A binder that approaches the side of a helix must cover exposed carbon while satisfying the polar groups lying beside it. The site on this target, a chromosomal replication initiator DnaA C-terminal domain-containing protein from the Parcubacteria group, posed that problem to a nanobody. It was almost wholly helical, with methionine, tyrosine and threonine interspersed among histidines, amides and charges.

The target sequence was: MKRSLTPREVITTVASYFDISIEDVLGKSREKKLAFPRQIIMFLLREELKLSYPNIGDELGGRDHTTAMHAHTKIATNIDNDLKLKQDLEMIKQRLYANSV

The nanobody (VHH) began as: QVQLVESGGGLVQAGGTLKLSCAASGSISGLLAMAWYRQAPGKQRELVASIFSDGSINYADSVKGRFTISKDNAENTLYLRMNSLKPEDTAVYYCKATLIRDDEPQDYWGQGTQVTVSS

Predicted structure:
Amino acid sequence: MKRSLTPREVITTVASYFDISIEDVLGKSREKKLAFPRQIIMFLLREELKLSYPNIGDELGGRDHTTAMHAHTKIATNIDNDLKLKQDLEMIKQRLYANSV
Amino acid sequence: QVQLVESGGGLVQAGGTLKLSCAASGSISGLLAMAWYRQAPGKQRELVASIFSDGSINYADSVKGRFTISKDNAENTLYLRMNSLKPEDTAVYYCKATLIRDDEPQDYWGQGTQVTVSS
């Protein structure tokens, strides 16, 4: 049986994949090295866990729900033509589901 | 209710240039993104270029350096300037806008404009 992922597991896995701290991910810095991982987290929280946009914002340091909509839209659109993004997402999903049989 | 109308397509020789326009009418409040897609006969629709509300831009690898996406916010018009056109660029080109409606992102599509590049 597939086990349920938690938002913390997604955040931790993505932060580890990009070699950034959870504190930085949840913080307010607008640095580009943090923006892309946050967008990936918000996308995965929507796609894999089906969280509402307000709840996604709450999980990402209390961000507004429109921030989550923007992030999801950007990743969902760019998957259509970005091989590296597809590869990153596949690798992250493999880590998220590593304990699944 | 938003409507998207593409224009600027046509027949052009390889190496040529075209500029596509996508005029948006109606309310575009809540705009998250606009994009150009294309679909060649017998192929799946593919993303060509996108521009997001934060100003960031993405291009498909096959068009990088040849195509330029831009948006005129005052006119609510999306553009695609296509240089160095190749026969492989032959397709129907579609404009897409993603807007927040009823607290959800929703996609709106134009009818498409034909681009034909002869060798």

Residues are numbered sequentially along each chain, not by an antibody scheme. All structures and binding effects described here came from computation, not measurement.

At the outset, the binder's Leu32 in CDR1 lay against target His70 and Thr73. In CDR2, Phe52 covered target Lys74, Thr77 and Asn78, while Asp54 and Ser56 made polar bonds to that lysine. CDR3 reached target Arg46, Tyr53, Met69 and Thr73. Each candidate was made from, and compared with, the best design so far, called the incumbent.

The first candidate carried S50A in CDR2, and computed binding went up sharply. The serine had grazed target Thr77 and Asn78, whereas alanine grazed only Thr77. Binder Leu32 also gained target Met69, and framework Ala60 left target Asn81. Removing a hydroxyl with no evident partner may have lowered the cost of excluding water. This design became the incumbent.

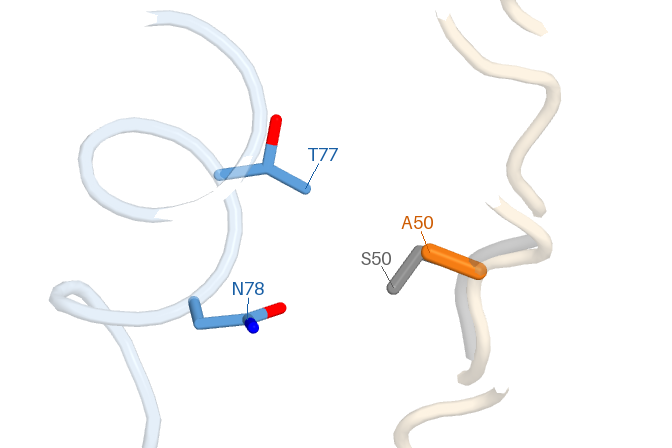
S50A beside target Thr77 and Asn78, with the old side chain gray, the new one orange and target residues blue. These views use one predicted model apiece and draw its polar contacts as dashes; a bond that most other predictions lack is treated as absent in the text.

With P105I in CDR3, the modelled interface deteriorated severely. Proline had rested on target Tyr53 and Met69, and the variant could not be placed reliably. Losing the ring's restraint on the backbone may have unsettled this version of the loop.

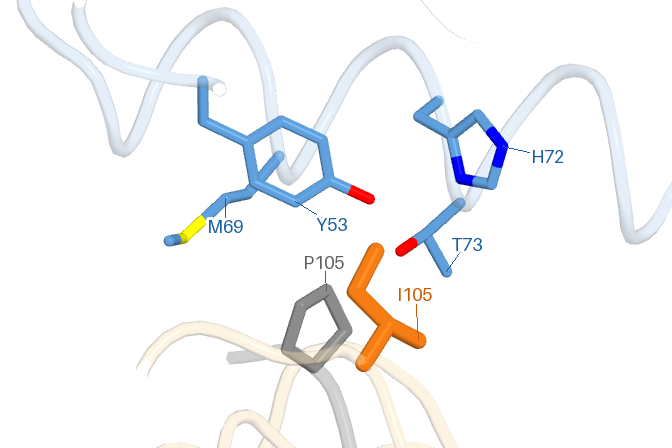
P105I near target Tyr53, Met69, His72 and Thr73.

The next candidate combined T98N, P105I and Q106K in CDR3 and was superior by the score. Asn98 lay on target Thr73 as threonine had, Ile105 added target His72 to proline's old partners, and position 106 had no lasting contact before or after. One or both companion substitutions apparently let the loop accommodate isoleucine, though the contacts did not show how. All three were carried forward.

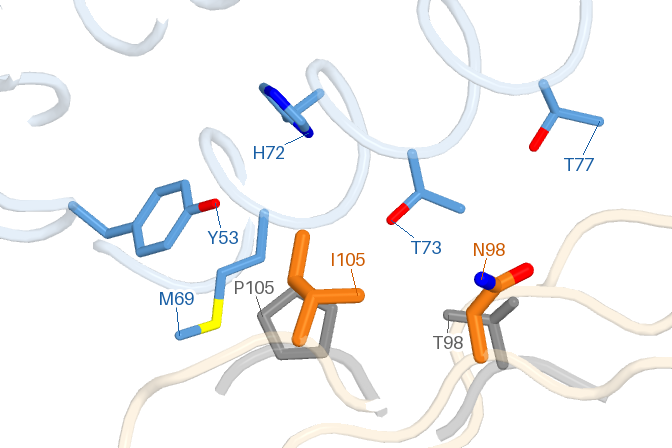
P105I and T98N with target Tyr53, Met69, His72, Thr73 and Thr77.

L31S, F52V and I100Y, one in each CDR, were together predicted to be very harmful. Binder Leu31 had brushed target His70, Phe52 had covered Lys74 and Thr77, and Ile100 had leaned on Thr66 and Met69. No dependable complex emerged. Loss of the aromatic ring and crowding by tyrosine were both plausible causes, but they could not be separated.

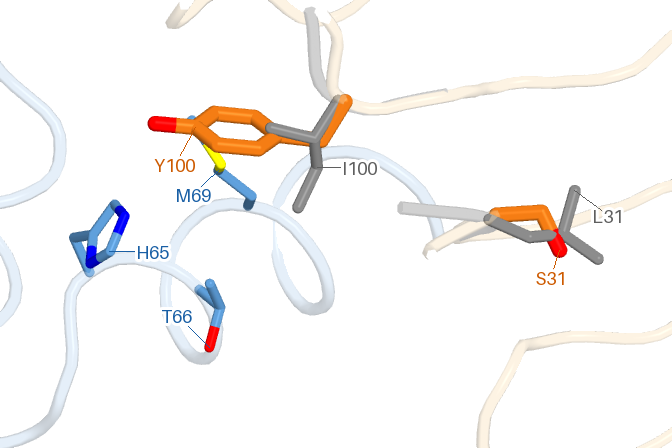
I100Y and L31S, laid onto the earlier design's pose, with target His65, Thr66 and Met69.

When L32E, A50N and E104L were introduced, computed binding went down steeply, and the binding geometry became uncertain. The set put a charge where leucine had covered target Met69, His70 and Thr73, placed an amide near target Thr77, and removed the acid paired with target Arg46. Any of these could have contributed.

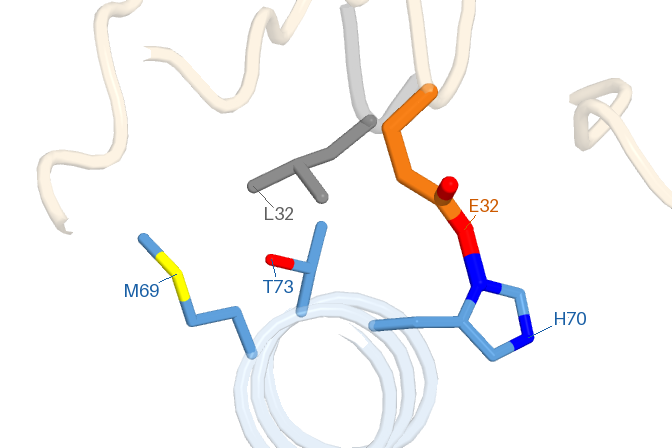
L32E beside target Met69, His70 and Thr73.

A candidate pairing L32E with F52Q was far inferior by the score and had no well-defined placement. Two nonpolar binder side chains that had covered the target helix from Met69 to Thr77 became groups that are costly to strip of water, which probably undermined the packing.

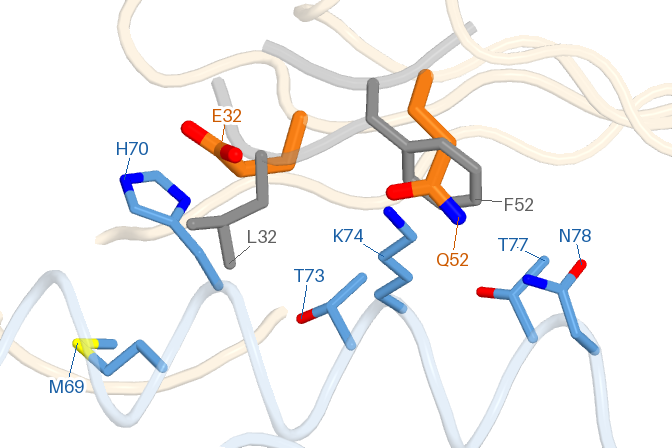
F52Q and L32E along target Met69, His70, Thr73, Lys74, Thr77 and Asn78.

The CDR1 substitution A33V was predicted to be harmful. Alanine had only just reached target Thr73, while valine pressed against it. The added contact did not explain the decline, although a branched side chain may have been awkward in so small a space.

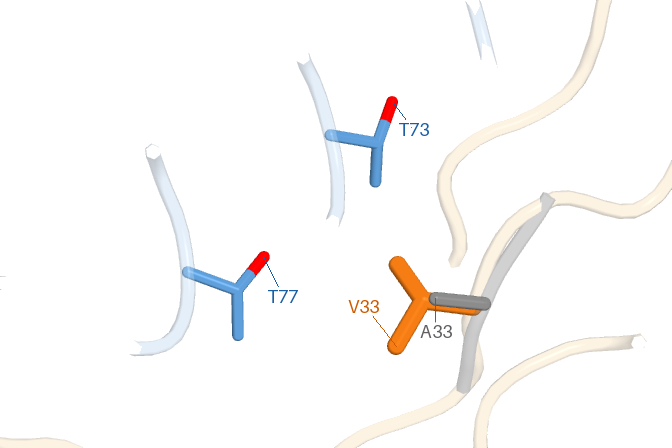
A33V with target Thr73 and Thr77.

With S53A in CDR2 and I100P in CDR3, the modelled interface improved. Ala53 gave up a hydrogen bond to target His70, and Pro100 kept target Met69 but released Thr66. Meanwhile binder Asp103 gained a salt bridge and a backbone hydrogen bond to target Arg46, and settled against target Ser52. Proline may have shaped the loop to present that acid, but neither substitution was tested alone. Both passed into the new incumbent.

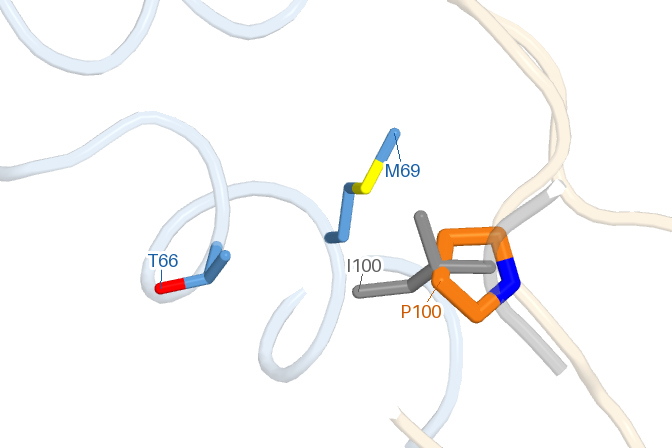
I100P next to target Thr66 and Met69.

F52S and A53Y, neighbors in CDR2, sent computed binding far down. The new serine merely skimmed target Lys74 and lost Thr77, while the new tyrosine lay against target His70. Aromatic contact at the adjacent position seemingly could not replace the cover that phenylalanine had provided.

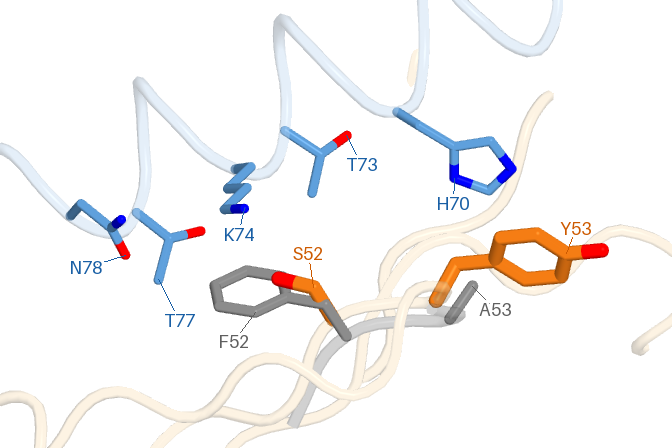
F52S and A53Y with target His70, Thr73, Lys74, Thr77 and Asn78.

The candidate bearing I28M in CDR1 and I105P in CDR3 was markedly inferior by the score. Neither residue at position 28 engaged the target consistently. Pro105 held target Tyr53 but lost Met69 and His72, and binder Asp103 came away from target Arg46 and Ser52. A new hydrogen bond from binder Asn98 to target Thr73 appeared to be poor compensation.

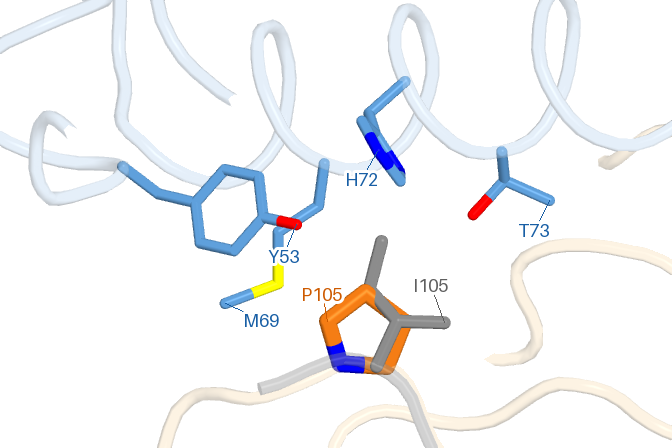
I105P near target Tyr53, Met69, His72 and Thr73.

D102S in CDR3 was predicted to be harmless but brought no clear gain, so the incumbent stayed. Aspartate and serine each made only glancing contact with target Met69, suggesting that this charge contributed little to recognition.

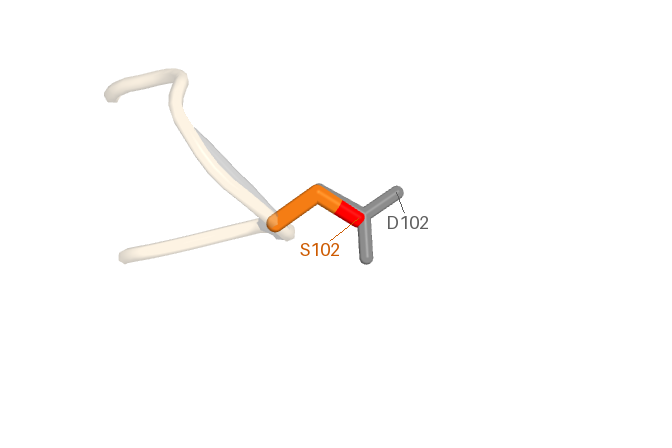
D102S, with no target residue close enough to be drawn.

On substitution of L32Y, the modelled interface deteriorated greatly. Tyrosine met the same target residues as leucine, namely Met69, His70 and Thr73. However, binder Pro100 lost target Met69, and Asp103 lost its bonds to target Arg46. The larger ring may have kept its own contacts at the price of displacing CDR3.

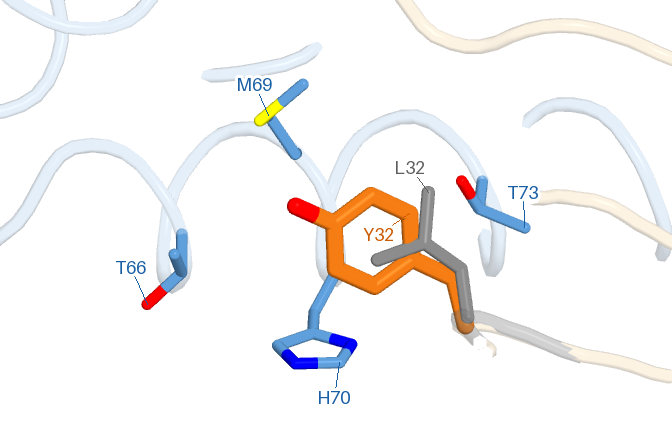
L32Y among target Thr66, Met69, His70 and Thr73.

For F52E, computed binding went down by a wide margin. Glutamate lay along target Lys74 and formed a salt bridge with it, but neither it nor framework Leu47 now covered target Thr77. An additional ion pair, to a lysine already served by binder Asp54, was presumably worth less than the lost nonpolar packing.

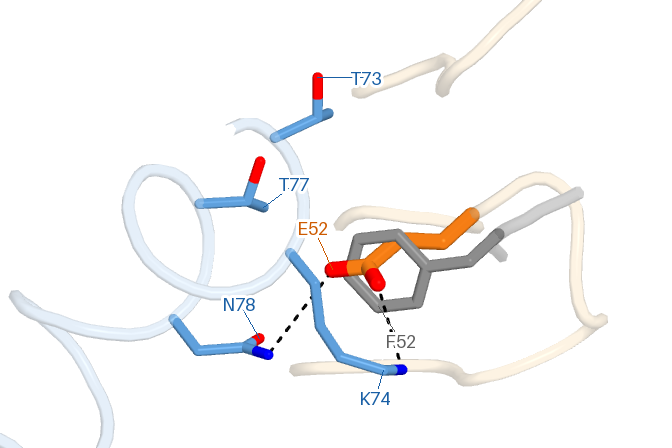
F52E with target Thr73, Lys74, Thr77 and Asn78.

I105P was then tried alone and was predicted to be strongly harmful. Position 105 again lost target Met69 and His72, binder Asp103 again disengaged, and binder Asn98 again bonded to target Thr73. The earlier decline therefore had not required I28M. Proline had been preferred here before the surrounding loop changed, so the value of isoleucine seemed to depend on its neighbors.

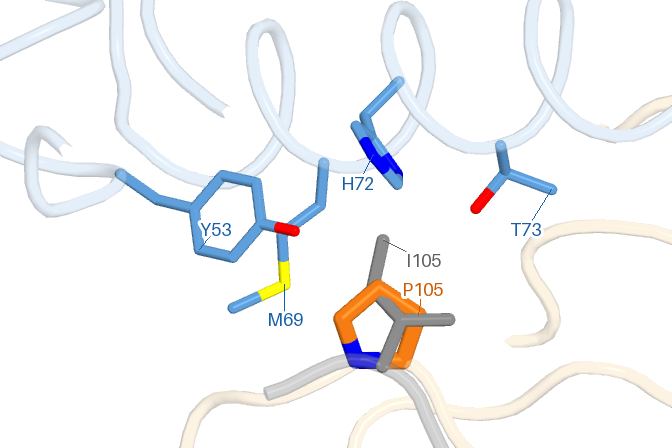
I105P beside target Tyr53, Met69, His72 and Thr73.

S56P in CDR2 gave a candidate much inferior by the score, with no trustworthy arrangement on the target. Serine had hydrogen-bonded to target Lys74. Proline lacks that hydroxyl and restricts the backbone, and either change could have disturbed the turn facing the lysine.

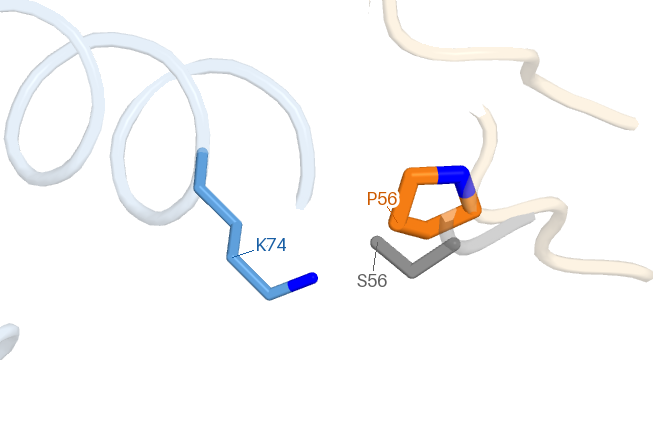
S56P next to target Lys74.

With F52Y, computed binding fell heavily, and the position of the nanobody was left unresolved. Tyrosine retained the ring that had covered target Lys74 and Thr77, adding only a hydroxyl. That group perhaps found neither room nor a partner, though no contacts were available to confirm this.

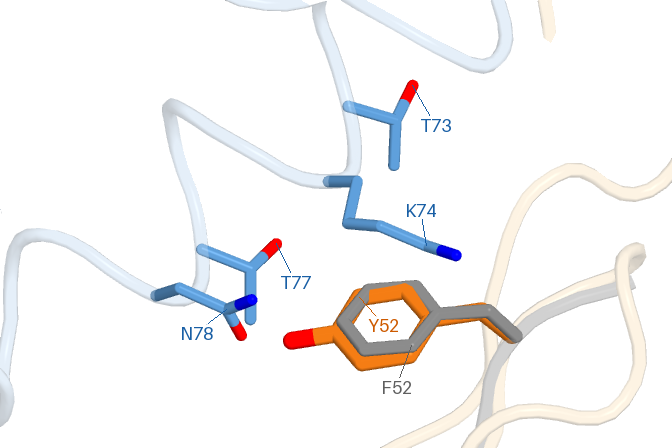
F52Y, laid onto the earlier design's pose, with target Thr73, Lys74, Thr77 and Asn78.

L32V made the modelled interface deteriorate. Valine kept target His70 and Thr73 but fell short of Met69, and binder Ile105 lost target His72. The penalty was milder than for tyrosine, and together the two suggested a space suited to an aliphatic side chain of leucine's length.

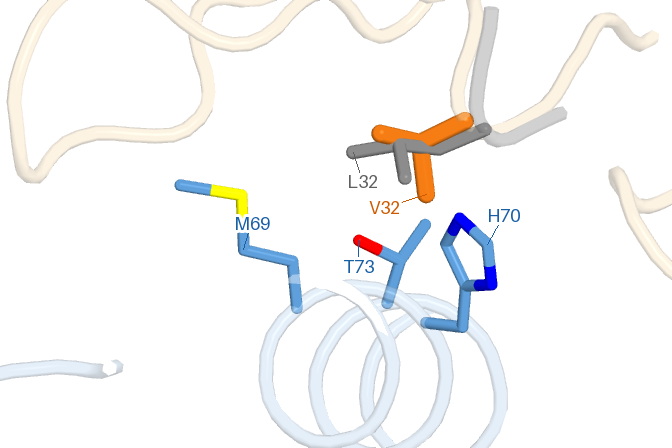
L32V with target Met69, His70 and Thr73.

F52Q on its own was predicted to be severely harmful, and no reliable complex was obtained. Glutamine's flexible, polar side chain was probably a poor substitute for a flat ring over target Lys74 and Thr77, even with binder Leu32 intact.

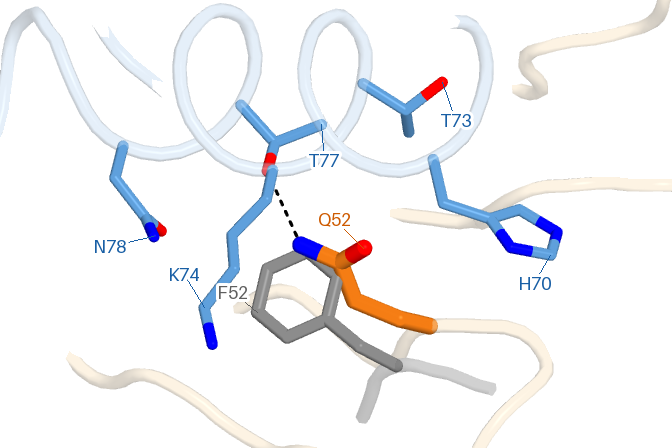
F52Q near target His70, Thr73, Lys74, Thr77 and Asn78.

A candidate with F52W and N98T proved far inferior by the score. Tryptophan covered target Lys74 and Thr77 and extended to Asn78, against which binder Asn58 no longer packed. Thr98 lay on target Thr73 as asparagine had. The indole may have crowded its neighbor, or threonine may have suited the Ile105 loop poorly, as it may have when P105I was tried alone.

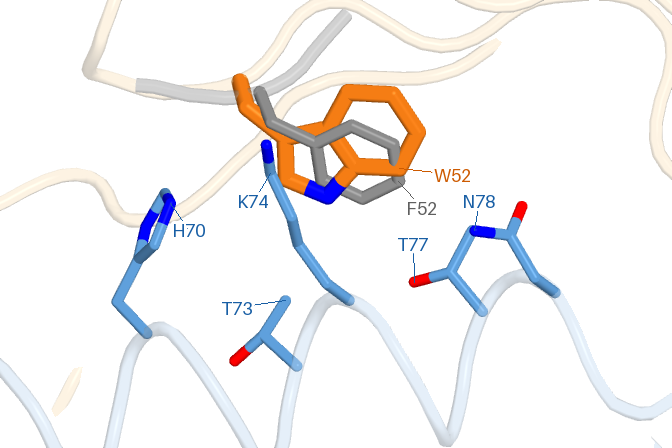
F52W with target His70, Thr73, Lys74, Thr77 and Asn78.

The best design overall thus carried S50A, S53A, T98N, I100P, P105I and Q106K. It was far superior to the starting nanobody by the score, and its interface was predicted with confidence.

Its sequence was: QVQLVESGGGLVQAGGTLKLSCAASGSISGLLAMAWYRQAPGKQRELVAAIFADGSINYADSVKGRFTISKDNAENTLYLRMNSLKPEDTAVYYCKANLPRDDEIKDYWGQGTQVTVSS

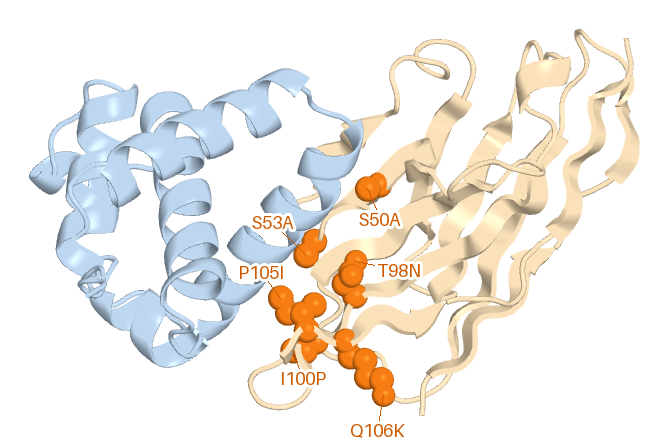
The whole final complex, with the target pale blue, the binder pale orange and side chains that differ from the start as orange spheres.

For this target, the predictions favored closely sized nonpolar side chains along the helix. These were binder Leu32 over target Met69, His70 and Thr73, Phe52 over target Lys74 and Thr77, and Ile105 against target Tyr53, Met69 and His72. Isoleucine was favored only in loops that also held Asn98 and Lys106. Alanine was preferred at binder positions 33 and 50, and Ala53 and Pro100 were favored as a pair.

Polar groups surrounded this core in the favored model, although most were not tested individually. Binder Asp103 and Glu104 paired with target Arg46, and binder Asp54 and Ser56 engaged target Lys74. Binder Asn58 bonded to target Asn78 and Asn81, the backbone of binder Tyr59 to target Asn81, and framework Tyr37 to target Asp80.

The predictions argued against smaller, larger or more polar replacements for binder Leu32 and Phe52, against added bulk at position 33, and against proline at 56 or, in the remodelled loop, at 105. They did not reward a new salt bridge or hydrogen bond that came at the expense of the central packing.